A minibinder against a ParB/Sulfiredoxin domain-containing protein

The target was a ParB/Sulfiredoxin domain-containing protein, or possibly one domain of it. Its site combined a mostly helical stretch from H21 to P41 with a segment from V118 to S125, mixing hydrophobic and charged side chains. All structures and binding effects here are model predictions, and experiments might show otherwise.

Target sequence: MKEIHLSADQIITLSDYPPHHEQCLKIYFRIFQNGRGRIVPPVPVIHISTGIPFTKAHGKRAEKYNGLLTAFLESHPRAQYFLLDGTHRTTAAALTHNKVPVLLFKVDKDIKEARKLVEQGELFSLTAGGNSIKEAIKTLEKHFLKAMSFQTVIEKTERMVSEKVLPPYMTNFYNQK

Starting binder: MDFTEELVEAFAREMLGSFSPQVRRVLRRLLEFAKDLSEEDAKEFLESMRKLVKDPDLLRRFF

The two are predicted to dock like this:
């Protein structure tokens, strides 16, 4: 598996809103704010060339879902990576104008290696997607079928700033850059 | 040892002993970062850490 750094507009984030765990966000915000993003474990992503979580289900909801996903990808040509986990880390990186350190999963071996690193304490955790690429994509499909919406990390972050759902010191920091 | 380092090590003595070696290693990494903060910022950071480690549901979701 490969570690790379992505901009917040390249990552299609999970749909939870606002972030549920203020203390997690505060911790990561301080780390990134102080230029120490290197100590933050990278977040797992899958590139669209590896798989796109279209549904094969039948019915009007499934057709609407696949249409929304197609339209999103067409309108966001830079957004080519699906986030599997790590919504607080991605939000903190975006709020502090940092690139997001990510682990790129291409094959099942990448997932197995990442889980071994979790067991060794080199990664914090990896709760998404089972033990295979196919299972990870299916997990994304189930998630987004419930949400029926897509957004990049930067879009979600800007929404949180505009809706004032963050501690003011985070919003102030974001807006001063 | 300066005050910020003493504050961090006091936190570690109080809070880390109940965790597995794997969790302790992760939390220690965050605590070593905190030693580089100002006293005021370190206190704020450690308070967030305290709330994290005292809430099993929150700790599980931290990652």
């Amino acid at each position: 598996m490969k570690e790379i750094h992505l901009s917040a507009d390249q990552i299609i984030t999970l749909s939870d809103y606002p972030p549920h765990h203020e203390q997690c966000l505060k911790i990561y915000f301080r780390i990134f704010q102080n230029g120490r993003g290197r100590i933050v474990p990278p977040v797992p992503v899958i590139h669209i060339s590896t798989g796109i979580p279209f549904t094969k289900a039948h019915g009007k909801r499934a057709e609407k879902y696949n249409g929304l996903l197609t339209a999103f990808l067409e309108s966001h040509p830079r957004a080519q990576y699906f986030l599997l986990d790590g919504t607080h880390r991605t939000t903190a990186a975006a709020l502090t104008h940092n690139k997001v350190p990510v682990l790129l999963f291409k094959v099942d071996k990448d997932i197995k290696e990442a889980r071994k690193l979790v067991e060794q304490g080199e990664l914090f955790s990896l709760t998404a997607g089972g033990n295979s690429i196919k299972e990870a994509i299916k997990t994304l499909e189930k998630h987004f079928l419930k949400a029926m919406s897509f957004q990049t990390v930067i879009e979600k972050t800007e929404r949180m700033v505009s809706e004032k759902v963050l501690p003011p010191y985070m919003t102030n920091f974001y807006n001063q850059k | 040892m300066d005050f910020t380092e003493e504050l961090v090590e006091a936190f570690a003595r109080e809070m880390l002993g109940s965790f597995s070696p794997q969790v302790r290693r992760v939390l220690r990494r965050l605590l070593e970062f905190a030693k580089d903060l100002s006293e005021e910022d370190a206190k704020e950071f450690l308070e967030s850490m305290r709330k994290l480690v005292k809430d099993p549901d929150l700790l599980r979701r931290f990652f």

The 63-residue binder faced the site with helices 2, 3 and 4. Each round mutated the current lead, initially this starting design.

Round 1 introduced R25Q/F33Q/L58I. On helix 2, R25 had hydrogen-bonded to the target's Q120 backbone, and F33 had rested against target R30, I31, N34, R36 and I39. On helix 4, L58 had touched target H21, Q23 and C24. Computed binding went down sharply. The binder could not be placed reliably, leaving no contacts to interpret.

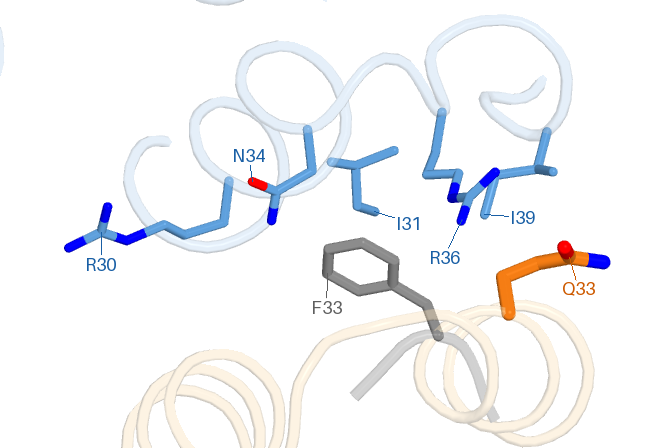
F33Q beside target R30, I31 and I39, with the old side chain gray, the new one orange and target residues blue. Here and below, any dashes link polar atoms that lie close in one sampled model; the text follows the consensus of the predictions, so the two can differ.

Round 2 tried V26D/F33Y/F45M. Alongside F33's contacts, V26 on helix 2 had touched target F124, and F45 on helix 3 had covered target I27, R30 and I31. The modelled interface deteriorated greatly. Y33 hydrogen-bonded to the target's R30 backbone, but M45 made little contact and D26 set a charge against target F124, both plausible costs.

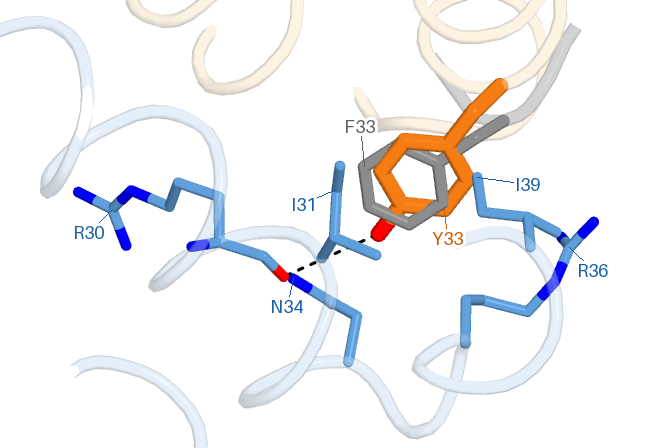
F33Y beside target R30, I31 and R36.

In round 3, F33E/D36E/M49L changed the same ring, D36's salt bridge to target R36, and M49's contact with target I27. This was predicted to weaken binding greatly. E33 and E36 both paired with target R36, while L49 kept its predecessor's contact. Charge pairing apparently could not replace aromatic packing.

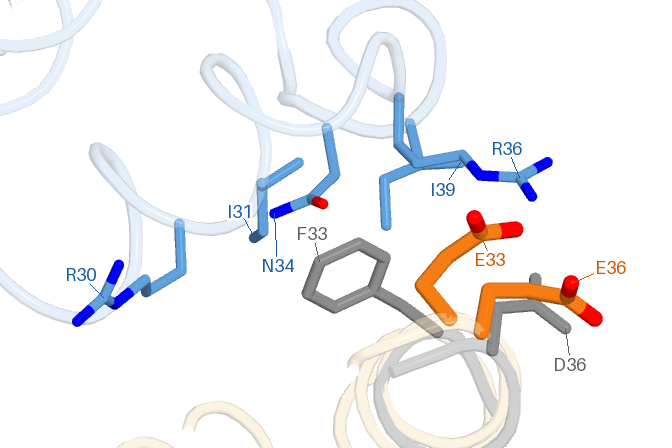
F33E/D36E beside target R36 and I39.

Round 4 made V26I/S48N. V26 had touched target F124, while S48 on helix 3 had met target I27 and hydrogen-bonded to target Q23. Computed binding went up, and this became the current lead. I26 additionally reached target G121, and N48 lay against target K26 and I27. Broader packing may have outweighed the lost hydrogen bond.

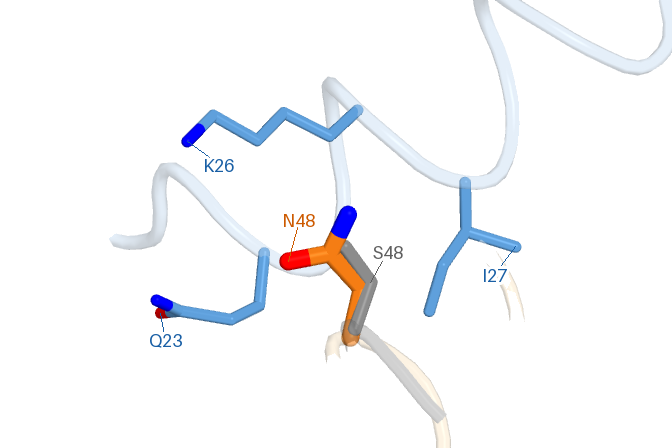
S48N beside target Q23, K26 and I27.

Round 5 tested F33Y/L58I, at the ring over target I31 and the leucine against target H21. The variant was expected to be a much weaker binder. Y33 hydrogen-bonded to target N34 and the target's R30 backbone, while I58 only grazed the surface. The new bonds perhaps failed to repay the cost of stripping water from the hydroxyl.

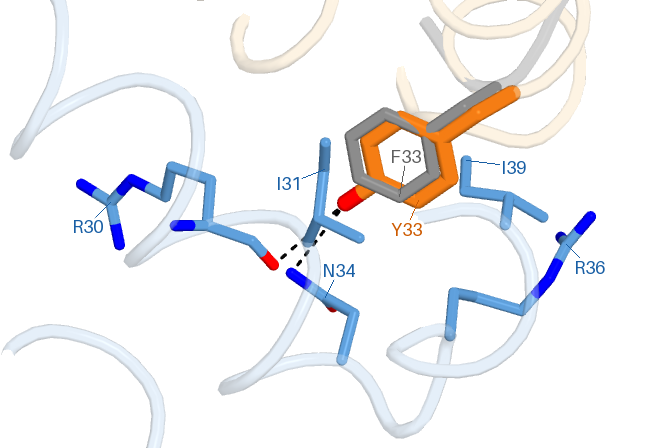
F33Y beside target R30 and N34.

Round 6 brought R25K/M49F/L52V. In the current lead, R25 engaged target Q120 and E122, while M49 and L52 on helix 3 touched target I27. The modelled interface improved, and all three mutations were carried forward. K25 kept both polar links and added target G121, F49 and V52 stayed on target I27, and V52 added target Q23. Binder I26 also gained target P41 and L123, suggesting a closer fit, though no single mutation could be credited.

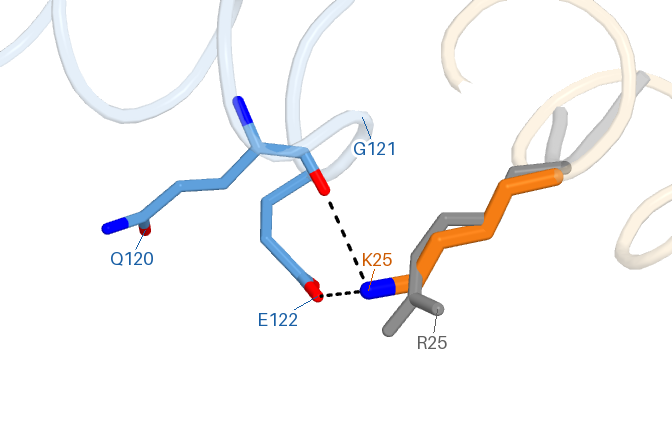
R25K beside target Q120, G121 and E122.

Round 7 applied K25T/R29L/F45E. K25 and its helix 2 neighbor R29 had both paired with target E122, R29 had hydrogen-bonded to the target's I39 backbone, and F45 had covered target I27 and I31. Computed binding went down steeply. T25 and L29 offered only packing, and E45 left the isoleucines while pairing with target R30. Both polar and hydrophobic losses probably contributed.

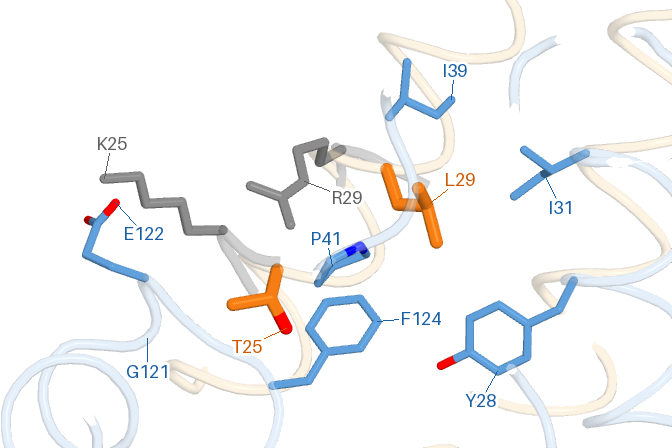
K25T/R29L beside target I39, E122 and F124.

In round 8, L58E/F62Y altered helix 4, where L58 had touched target H21 and F62 had nestled among target C24, I27, Y28 and F124. The pair was predicted to weaken binding. E58 made little contact, and Y62 shifted toward target H21 and H88, possibly because its hydroxyl favored more polar surroundings.

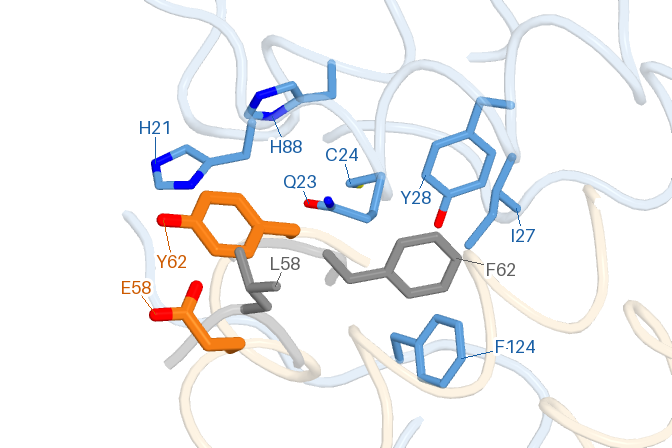
L58E/F62Y beside target H21, Y28 and H88.

Round 9 combined R29W/L37Y/R61Q. R29 had engaged target I39 and E122, loop residue L37 had grazed target N34, and R61 on helix 4 had hydrogen-bonded to target H21. The modelled interface deteriorated markedly. All three replacements packed against the target, but those polar links vanished, as did binder K25's bond to target Q120. The bulky W29 may have displaced helix 2.

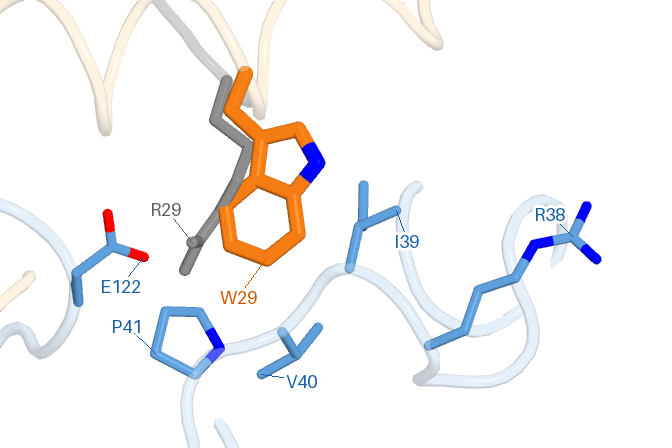
R29W beside target I39, P41 and E122.

Round 10, F33I/F45V/F62W, replaced the rings surrounding target I27 and I31. Computed binding went far down. W62 kept the old packing and hydrogen-bonded to target Y28, but I33 touched only target I31 and R36, and V45 only target R30. These smaller, branched side chains probably covered too little surface.

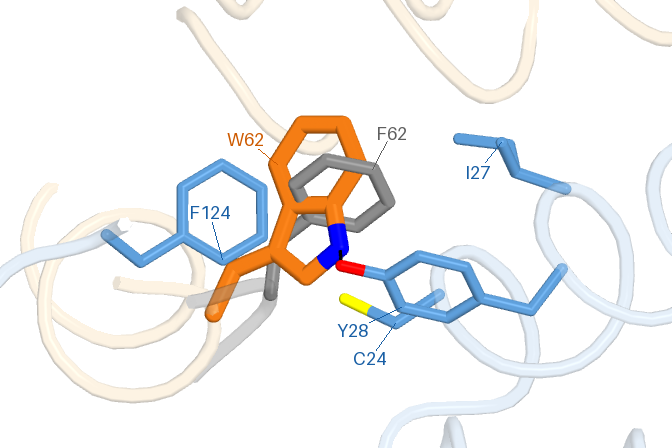
F62W beside target C24, I27, Y28 and F124.

Round 11 introduced R28K/R61A. R28 on helix 2 had no lasting partner, whereas R61 had hydrogen-bonded to target H21. Computed binding was essentially unchanged, and the current lead stayed. K28 remained unengaged and A61 still touched the histidine, suggesting that the hydrogen bond was dispensable.

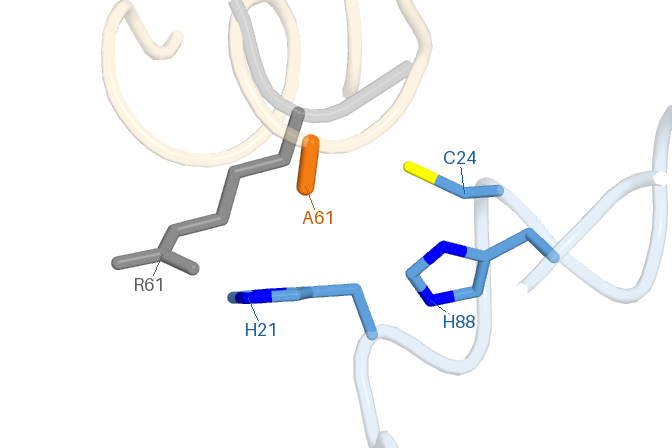
R61A beside target H21, C24 and H88.

Round 12 tried K25L/F45V, where K25 had engaged target Q120, G121 and E122, and F45 target I27, R30 and I31. A much weaker binder was expected. L25 only brushed target G121, and V45 reached neither isoleucine. Either loss could explain the result.

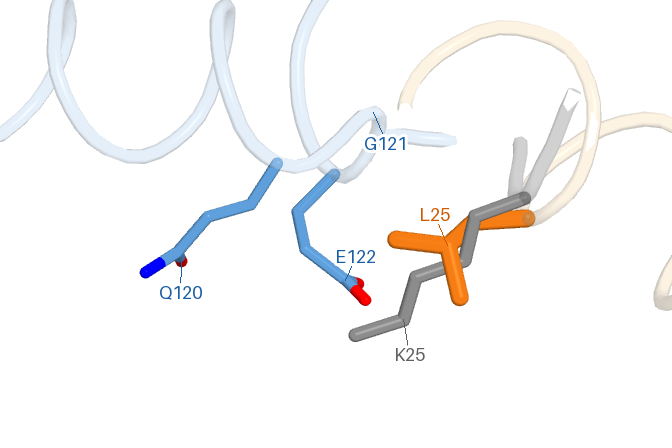
K25L beside target Q120, G121 and E122.

In round 13, E44W/F45W changed E44's salt bridge to target R30 and the adjacent ring over target I27 and I31. The modelled interface held about level, and the pair was not kept. W44 spread across target K26, R30 and Y169, while W45 preserved the packing and hydrogen-bonded to the target's I27 backbone. Contacts lost by binder N48 and V52 may have offset these gains.

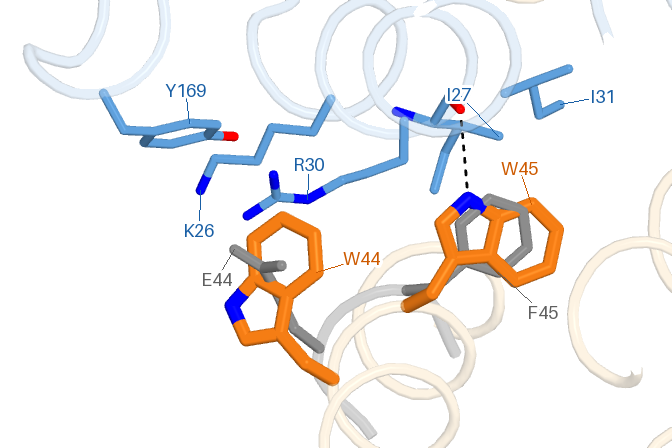
E44W/F45W beside target I27, R30 and Y169.

Round 14 made D41S/D57L, on helices 3 and 4, where the aspartates had skimmed target R30 and H21 respectively. Computed binding hardly moved, leaving the current lead in place. S41 had no stable contact, L57 settled against target H21, and binder R61 lost its hydrogen bond. Both positions seemed peripheral.

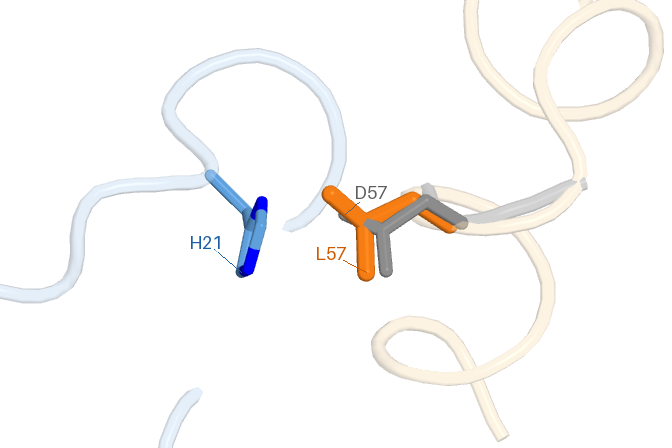
D57L beside target H21.

Round 15 tested Q22R/F33Y/K51R. Q22 on helix 2 had grazed target V118, E119 and G121, F33 had occupied the patch around target I31, and K51 on helix 3 had touched target Q23. The mutations were predicted to weaken binding substantially. R22 and Y33 added hydrogen bonds and R51 kept its contact, but binder I26 lost packing and binder R29 lost its salt bridge, perhaps because helix 2 shifted.

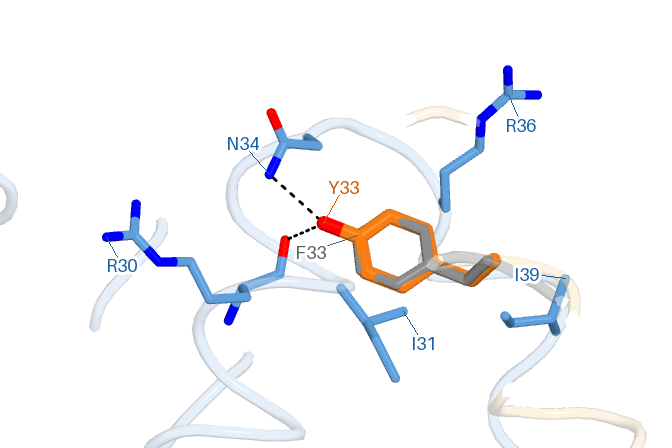
F33Y beside target R30, N34 and I39.

Round 16 applied Q22L/F33I/F45W, at the glutamine near target E119 and both rings on target I31. The modelled interface deteriorated severely. L22 met target Q120 and G121, which binder K25 lost, while I33 covered less of its patch and W45 missed target I31. Since W45 had been tolerated earlier, the other mutations were likelier causes.

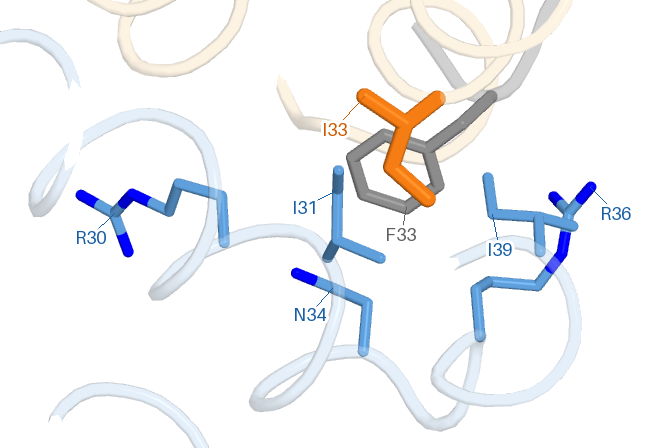
F33I beside target I31, R36 and I39.

Round 17 brought N48D/L58V, where N48 had touched target K26 and I27, and L58 target H21. Computed binding stayed about the same, and neither mutation was kept. V58 retained its contact and D48 formed a salt bridge with target K26, but binder R29 lost its own with target E122, possibly an even trade.

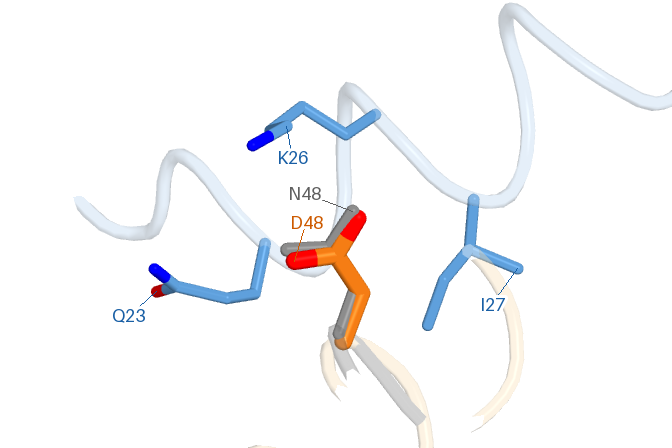
N48D beside target Q23, K26 and I27.

The best design overall came from round 6. It carried R25K/V26I/S48N/M49F/L52V and was expected to be a stronger binder than the start.

Final binder: MDFTEELVEAFAREMLGSFSPQVRKILRRLLEFAKDLSEEDAKEFLENFRKVVKDPDLLRRFF

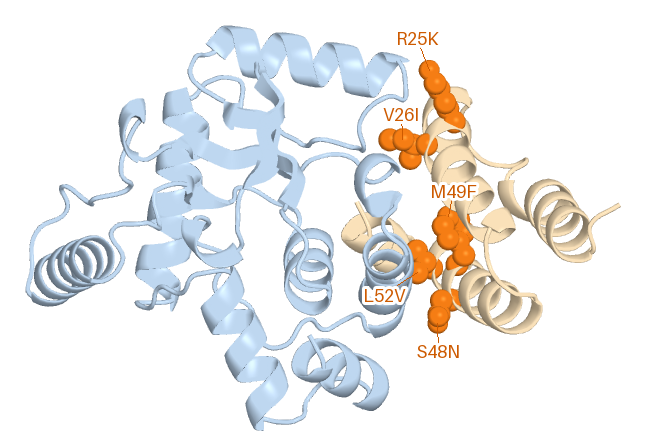
The final complex, with the target pale blue, the binder pale orange and side chains that differ from the start as orange spheres.

The predictions favored aromatic cover for the target's hydrophobic surface: binder F33 over target I31 and I39, F45 over target I27 and I31, and F62 against target Y28 and F124. Every design replacing F33 fared much worse, even with tyrosine, whereas position 45 could accommodate tryptophan. On helix 2, they favored positive side chains at 25 and 29, reaching target E122 and the target's backbone, with hydrophobic I26 between them. Binder N48, F49 and V52 completed the packing around target I27, while positions 28, 41, 44, 57 and 61 tolerated change.

The predictions disfavored shrinking the rings or adding charge or hydroxyl groups there, removing the positive charges at 25 and 29, and trading packing for extra polar bonds. Because mutations always came in groups, each of these positional preferences remained an inference.